A binder for this site on a bacterial RelE/ParE family toxin, part of a type II toxin-antitoxin system, faces a mixed chemical problem. Helices, strands and loops present nonpolar side chains among acidic, basic and neutral polar ones, and a nanobody (VHH) has to accommodate them all with its binding loops, the CDRs.

Target sequence: MRPRHKYEVKIMPHATRSLKKLNRDRELLERIDREIQSLVENPRPQGCKKLRSSKHDNLYRLRVGDWRILYAIEDDKLIVLILEVVRRDSAYIDI

Starting nanobody: QVQLQESGGGLVQPGGSLRLSCAASGTIQMSLLMGWYRQAPGKERELVASIFYPVGTKYAESVEGRFTISRDNVKNTLYLQMNSLKPEDTAMYYCRDRARNSWGQGTQVTVSS

Modelled complex:
């Protein structure tokens, strides 16, 4: 096992805007935070899904209730980029 | 795992100011949702201020306008700037990492003439 690599988490502008819309839902924000912090230890947990993209091969998503966290993994830099936080209930938000 | 250590407490006159610090140590950065709590003798521990980086902050009504929570992600440190202190602010102040349910040991703030 490789328990010693810790990833730095960066919240990107689109995710920041989405999280600001959730400011009044403290329970959801706390759940999102827990899932984001779990990525520090393991950026590819069981339940993550690698997304298909013609431009990028490092995109993933993770579910938090009715929401999805879209993120990118940069293993060479030990960085996880939180790209978007969106509701999972719309087909137009499927990446 | 994150270890939290508060500092900056002390004795101060009414109307004075203090800046509390909470250093997060270990191999993990502090979580997005951090908070300051306080407990006076004989009272329940209460939320003073919280910050969800980079989203926003929230304050107890009794301290709003006088206290400011902030964080420095490079130093991995949480701050509480406390201005216009009152005797009612006398308490043990604690830092909390909400996602990890971690608490510091506390720093005493005493406001008396």
């Amino acid at each position: 096992m490789r328990p010693r690599h810790k990833y730095e988490v960066k919240i990107m502008p689109h995710a920041t805007r989405s999280l600001k819309k959730l400011n009044r839902d403290r329970e959801l924000l706390e759940r999102i935070d827990r899932e984001i912090q779990s990525l520090v230890e393991n950026p590819r947990p069981q339940g993550c899904k690698k997304l298909r993209s013609s431009k990028h091969d490092n995109l993933y998503r993770l579910r938090v209730g009715d929401w999805r966290i879209l993120y990118a993994i940069e293993d060479d830099k030990l960085i996880v980029l939180i790209l978007e936080v969106v509701r999972r209930d719309s087909a137009y938000i499927d990446i | 795992q994150v270890q939290l250590q508060e500092s900056g407490g002390g004795l101060v006159q009414p109307g004075g100011s203090l800046r509390l610090s909470c250093a997060a140590s270990g191999t993990i950065q502090m979580s997005l949702l951090m908070g300051w709590y306080r407990q006076a003798p004989g009272k329940e521990r209460e939320l003073v201020a919280s910050i969800f980086y980079p989203v926003g902050t929230k304050y107890a009504e009794s301290v709003e306008g006088r206290f400011t929570i902030s964080r420095d992600n490079v130093k991995n440190t949480l701050y509480l700037q406390m201005n216009s202190l009152k005797p009612e602010d006398t308490a043990m102040y604690y830092c909390r990492d909400r996602a990890r349910n971690s608490w510091g040991q506390g720093t005493q703030v005493t406001v008396s003439s």

Every complex described here is a computed model, and every outcome is a prediction, not a measurement. Residues are numbered sequentially along each chain, not by an antibody scheme. Each mutant is compared with the parent, meaning the best design so far.

## Mutant 1: S31D

Problem: What happens when S31D replaces a small, neutral CDR1 side chain with an acidic one?

Solution: The mutant ranks far lower and is dropped. Binder Ser31 rests against target Gln37, whereas the aspartate version cannot be placed reliably on the toxin. Repulsion from nearby target Asp33 or simple crowding may be responsible, but an uncertain model cannot settle the cause.

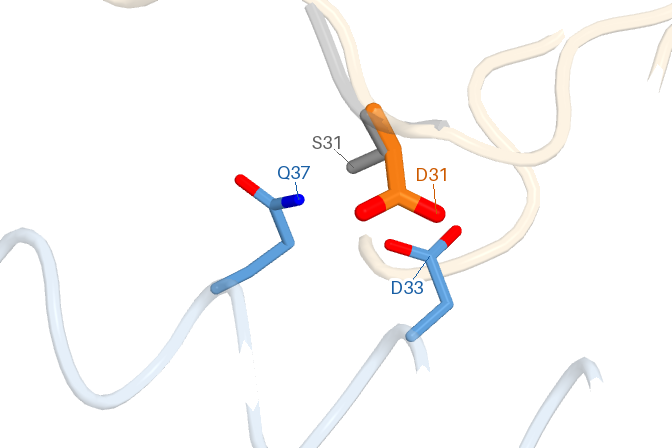
S31D is laid onto the parent's pose, with the old side chain in gray, the new one in orange, and target Asp33 and Gln37 in blue. Only one of the repeated predictions is pictured each time, with dashes for its possible hydrogen bonds; a bond that most other predictions lack is treated as absent in the text.

## Mutant 2: S50I

Problem: S50I trades a CDR2 hydroxyl for a branched hydrocarbon. How does the design fare?

Solution: It ranks about the same, and the parent stays. Binder Ser50 hydrogen-bonds to target Arg26, while isoleucine only grazes that residue. The bond apparently contributes little, perhaps because water can satisfy the arginine about as well.

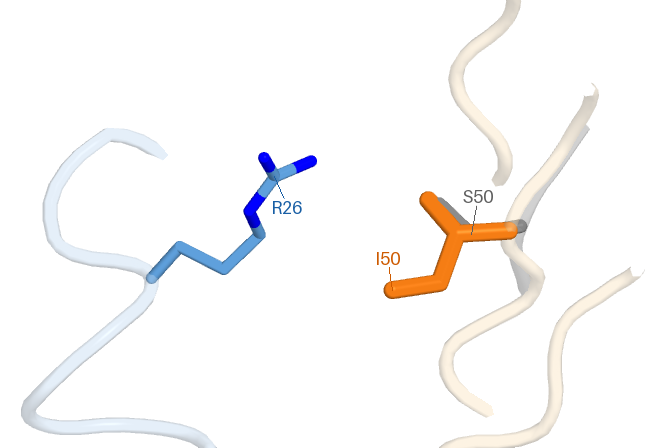
S50I is shown beside target Arg26.

## Mutant 3: F52T

Problem: How does the model respond to F52T, which puts a small polar residue in place of a CDR2 aromatic ring?

Solution: The modelled interface deteriorates, so phenylalanine is kept. Binder Phe52 lies against target Leu29 and Asp33, but threonine scarcely reaches target Arg26 and Leu29. Along the loop, binder Tyr53 takes over target Ile11 from binder Pro54, and binder Val55 loses target Leu19 and Asn23. The ring probably both covers nonpolar surface and helps position its neighbours.

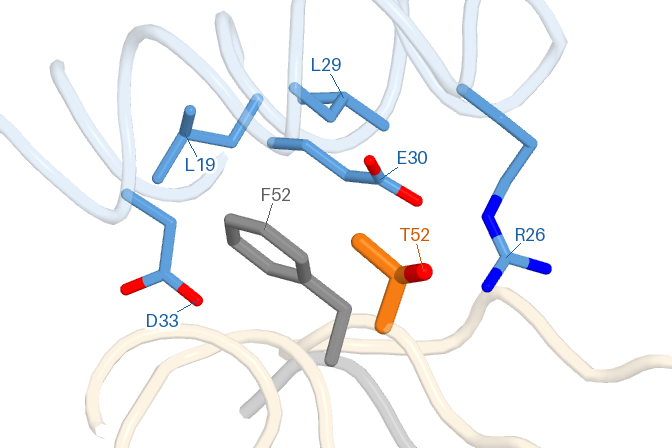
F52T appears with target Leu19, Arg26, Leu29, Glu30 and Asp33.

## Mutant 4: K58R

Problem: K58R exchanges one basic residue for another in CDR2. What is the result?

Solution: This mutant is a better predicted binder and becomes the parent. Binder Lys58 merely sits near the like charge of target Arg26. Arginine shares that proximity, but also packs against Arg26 and hydrogen-bonds to the backbone of target Asn23. Meanwhile, binder Arg98 is no longer close to target Arg26. The longer reach and flat, donor-rich guanidinium group of arginine plausibly account for the gain.

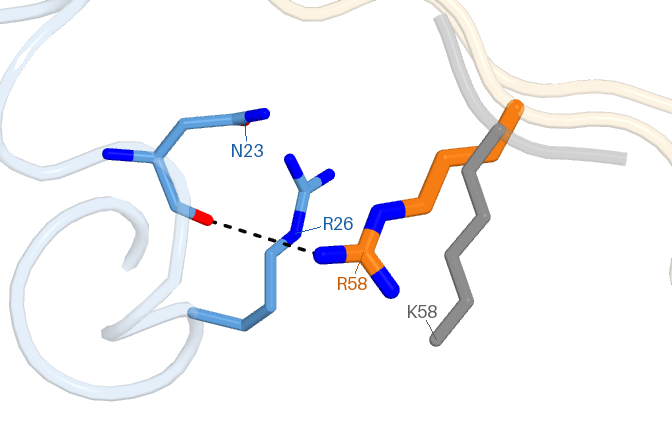
K58R is drawn with target Asn23 and Arg26.

## Mutant 5: L32R

Problem: With K58R carried forward, what does L32R, a swap from nonpolar to charged in CDR1, do?

Solution: The design is predicted to bind far more weakly, and leucine stays. Binder Leu32 nestles against target Ile11 and Asp33, and its backbone hydrogen-bonds to Asp33. With arginine, no dependable arrangement of the complex emerges. A long, charged side chain probably suits the nonpolar surface at Ile11 poorly, even with an acid nearby.

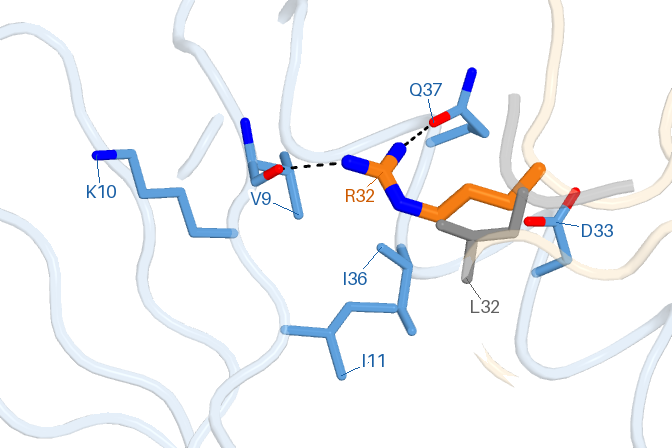
L32R is shown among target residues including Val9, Ile11, Asp33 and Ile36.

## Mutant 6: V55R

Problem: V55R puts a long, basic side chain where CDR2 has a compact valine. Where does the mutant rank?

Solution: It ranks far worse and is set aside. Binder Val55 touches target Leu19, Lys20 and Asn23, while arginine finds no lasting partner. Binder Phe52 exchanges target Asp33 for Leu19, and binder Pro54 picks up target Lys20. These changes suggest that the loop shifts because arginine cannot occupy valine's place.

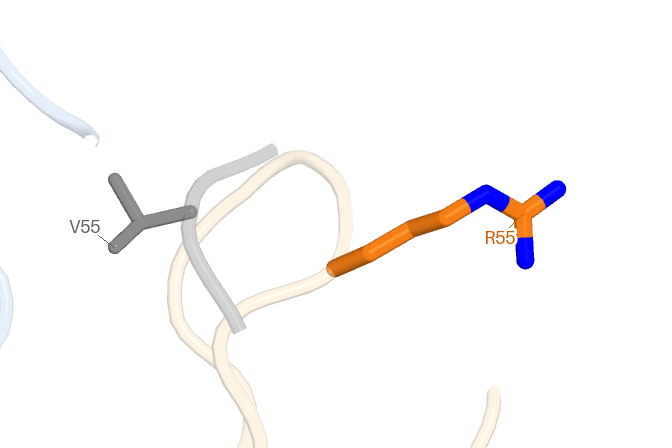
V55R is shown with the old binder laid onto the new pose and no target residue near enough to draw.

## Mutant 7: A99Y

Problem: What follows when A99Y enlarges a CDR3 methyl group into a phenolic side chain?

Solution: The result is a far poorer predicted binder, so alanine remains. Binder Ala99 sits against Asp33 and Arg34 on a target helix, and the tyrosine mutant has no trustworthy binding geometry. The likely reading is that this close approach leaves too little room for a ring.

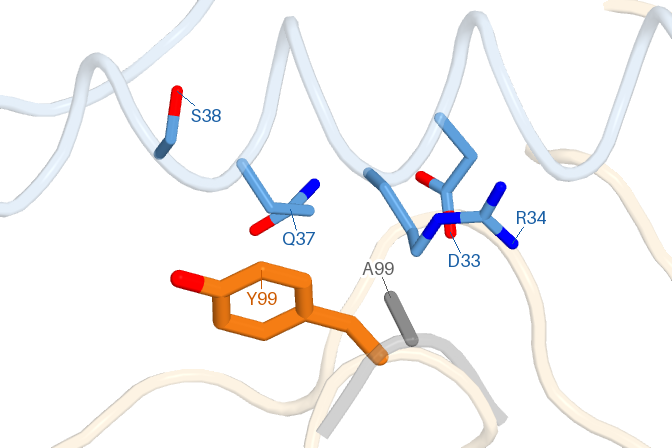
A99Y appears beside target Asp33, Arg34, Gln37 and Ser38.

## Mutant 8: R98E

Problem: R98E reverses a charge in CDR3. How does it compare with the parent?

Solution: The mutant ranks lower and is not kept. Binder Arg98 forms a salt bridge with target Glu30. Glutamate bridges to target Arg26 instead, but lies near the negative charge of Glu30. Elsewhere, binder Ser50 gains a hydrogen bond to Arg26, and binder Arg58 escapes its close charge clash with that residue. Against this, binder Gln29 loses a hydrogen bond to the backbone of target Val9, and binder Arg100 stops packing against target Gln37. The new repulsion and these losses seem to outweigh the gains.

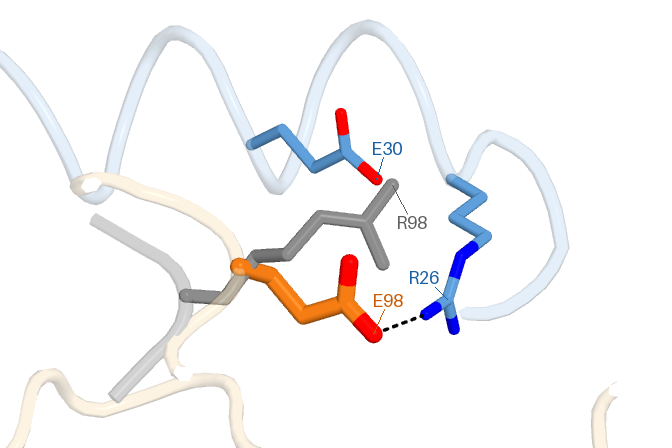
R98E is drawn with target Arg26 and Glu30.

## Mutant 9: R58D

Problem: What is the effect of R58D, which places a short acid in CDR2?

Solution: The modelled interface deteriorates sharply, and arginine is retained. Binder Arg58 reaches the backbone of target Asn23 and leans on target Arg26, whereas aspartate makes no persistent contact. Although its charge complements Arg26, it is probably too short to benefit, and its side chain cannot donate a hydrogen bond as arginine does.

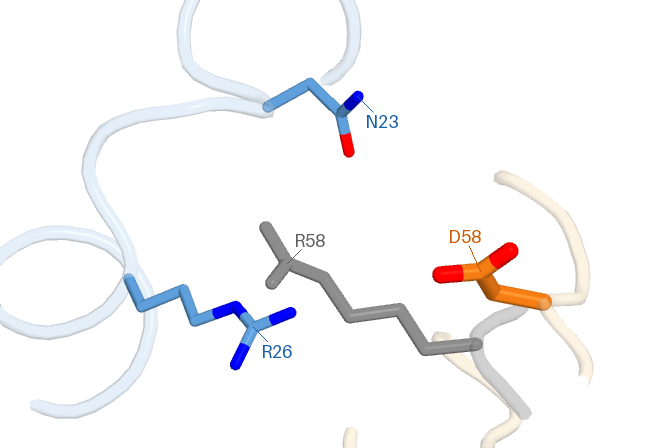
R58D is shown with target Asn23 and Arg26.

## Mutant 10: L32S

Problem: L32S makes this CDR1 position small and polar. How does that play out?

Solution: The mutant ranks far lower, leaving the parent unchanged. Binder Leu32 contacts target Ile11 and Asp33, but with serine the nanobody's placement becomes uncertain. Serine could in principle keep the backbone hydrogen bond to Asp33, so this result, together with L32R, points to leucine's nonpolar bulk as the important feature.

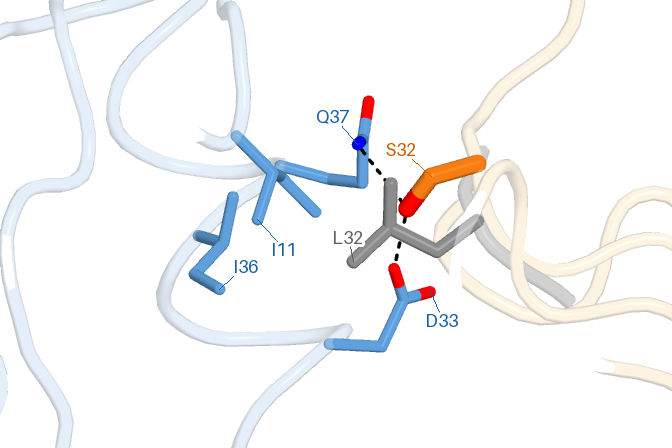
L32S appears with target Ile11, Asp33, Ile36 and Gln37.

## Mutant 11: V55Y

Problem: How does the design fare when V55Y brings an aromatic side chain into CDR2?

Solution: It is predicted to bind much more weakly, and the swap is discarded. Binder Val55 fits against target Leu19, Lys20 and Asn23, while the tyrosine mutant yields no convincing complex. Tyrosine and arginine differ in charge but both exceed valine in size, which suggests a limit on space.

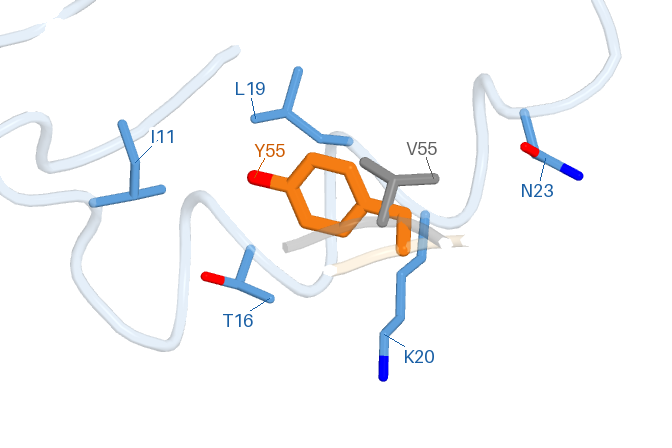
V55Y is drawn among target Ile11, Thr16, Leu19, Lys20 and Asn23.

## Mutant 12: R98K

Problem: R98K replaces a guanidinium group in CDR3 with an amine. What is the outcome?

Solution: The mutant ranks higher and becomes the parent, now carrying K58R+R98K. Binder Lys98 forms a salt bridge with target Glu30, just as arginine does, so the contacts do not explain the improvement. Taken with R98E, the result is consistent with a preference for positive charge here.

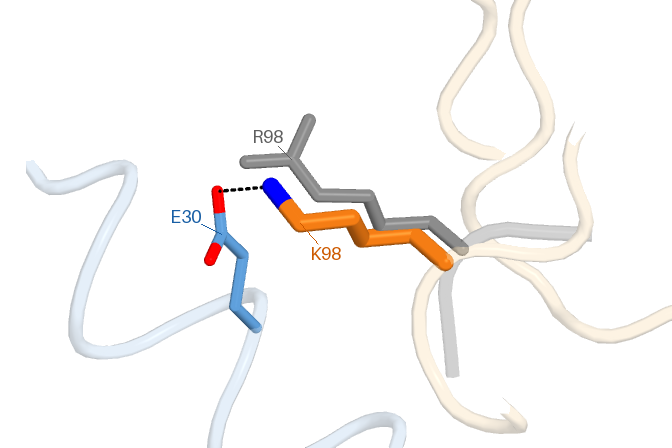
R98K is shown beside target Glu30.

## Mutant 13: R100Y

Problem: On this new parent, what comes of R100Y, a basic-to-aromatic swap in CDR3?

Solution: The design ranks far worse, so arginine stays. Binder Arg100 both hydrogen-bonds to target Gln37 and packs against it, while tyrosine keeps only the packing. Binder Val55 also loses target Asn23, and binder Ala99 loses target Asp33. CDR1 gains contacts, with Ile28 meeting target Val40, Leu32 meeting target Ile36, and Gln29 making a backbone hydrogen bond to target Gln37. The nanobody appears to shift, and the added contacts seem not to replace those lost.

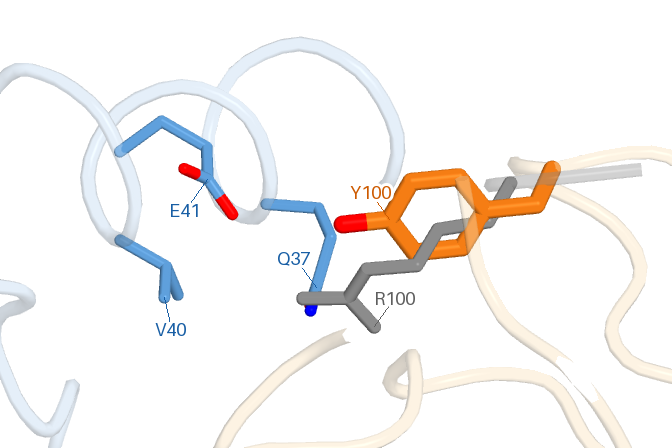
R100Y appears with target Gln37, Val40 and Glu41.

## Mutant 14: S31Y

Problem: S31Y keeps a hydroxyl in CDR1 but mounts it on a ring. How does the mutant rank?

Solution: It ranks far lower and is dropped. Binder Ser31 lies against target Gln37, and with tyrosine the model cannot settle on a binding mode. Since aspartate fares similarly, a small side chain may be what this position needs.

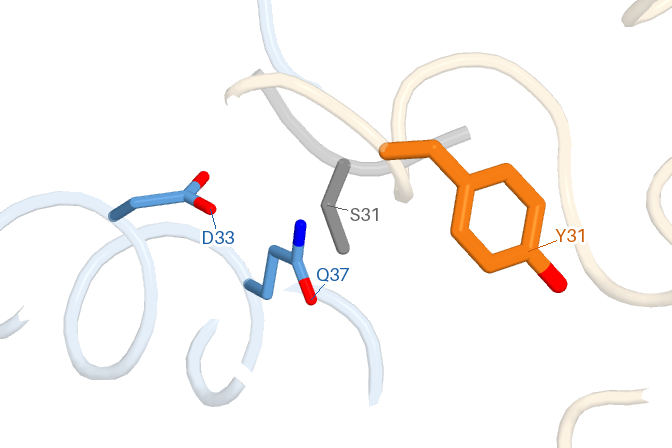
S31Y is drawn next to target Asp33 and Gln37.

## Mutant 15: V55Y

Problem: What does the CDR2 swap V55Y do in a parent that carries K58R+R98K?

Solution: Once again the mutant is a far poorer predicted binder, and valine stays. The fit of binder Val55 against target Leu19, Lys20 and Asn23 gives way to an unreliable model of the complex. The difficulty is probably local to position 55, since it arises with either basic residue at binder position 98.

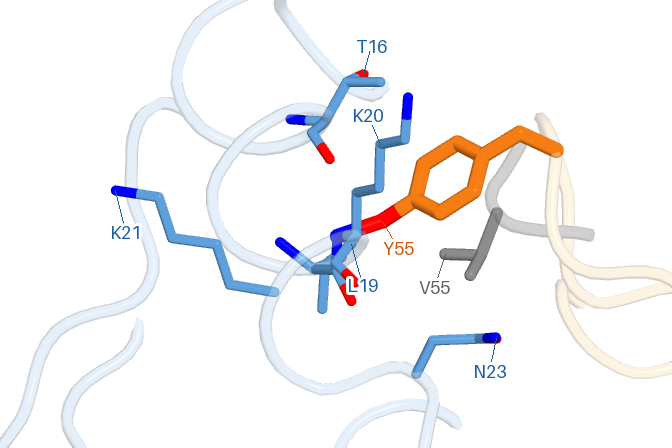
V55Y is shown with target Thr16, Leu19, Lys20, Lys21 and Asn23.

## Mutant 16: P54V

Problem: P54V exchanges a CDR2 proline for a nonpolar residue of similar size. What happens?

Solution: The modelled interface deteriorates greatly, and proline is kept. Binder Pro54 rests on target Ile11 and Thr16, but valine holds no stable contact. Binder Tyr53 takes over those partners, and binder Phe52 gains target Leu19. At the same time, binder Val55 loses target Leu19 and Asn23, and binder Gln29 no longer packs against target Val9. Proline's constrained backbone may hold the loop in a shape that seats its neighbours.

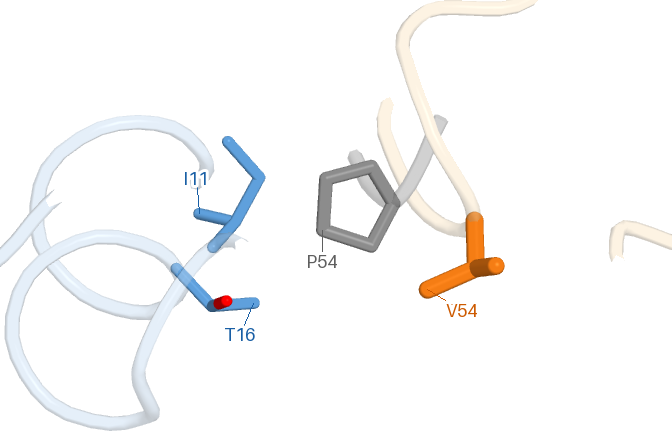
P54V appears beside target Ile11 and Thr16.

## What this target wants

The best design overall carries K58R+R98K. It ranks far better than the starting nanobody, and its interface is predicted with confidence.

Final sequence: QVQLQESGGGLVQPGGSLRLSCAASGTIQMSLLMGWYRQAPGKERELVASIFYPVGTRYAESVEGRFTISRDNVKNTLYLQMNSLKPEDTAMYYCRDKARNSWGQGTQVTVSS

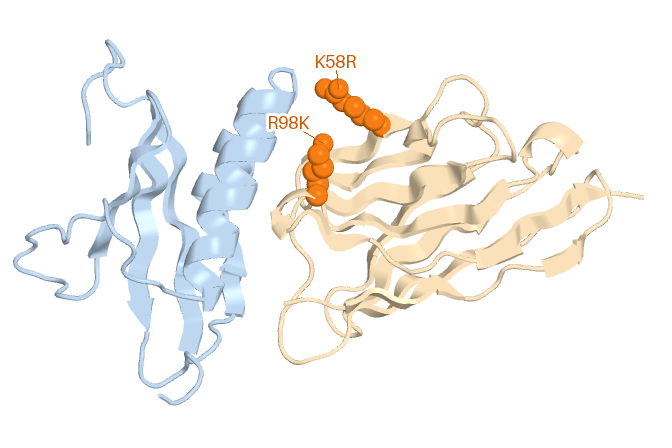
The whole final complex shows the target in pale blue and the binder in pale orange, with the K58R+R98K side chains as orange spheres.

The predictions favor a closely fitted nonpolar core. Binder Leu32 and Pro54 cover target Ile11, the ring of binder Phe52 covers target Leu29, and compact binder Val55 meets target Leu19. Small residues are preferred at binder positions 31 and 99, against the target helix bearing Asp33 and Gln37.

Around that core, the models favor particular basic side chains on the binder: arginine at 58 for the backbone of target Asn23, lysine at 98 for target Glu30, and arginine at 100 for target Gln37. Binder position 50 accepts either serine or isoleucine.

The predictions argue against added bulk at binder positions 31, 55 and 99, polar replacements at 32 and 52, acids at 31, 58 and 98, tyrosine at 100, and valine in place of the proline at 54. They favor leaving the core intact and adjusting the shape of the basic side chains around it while keeping their charge.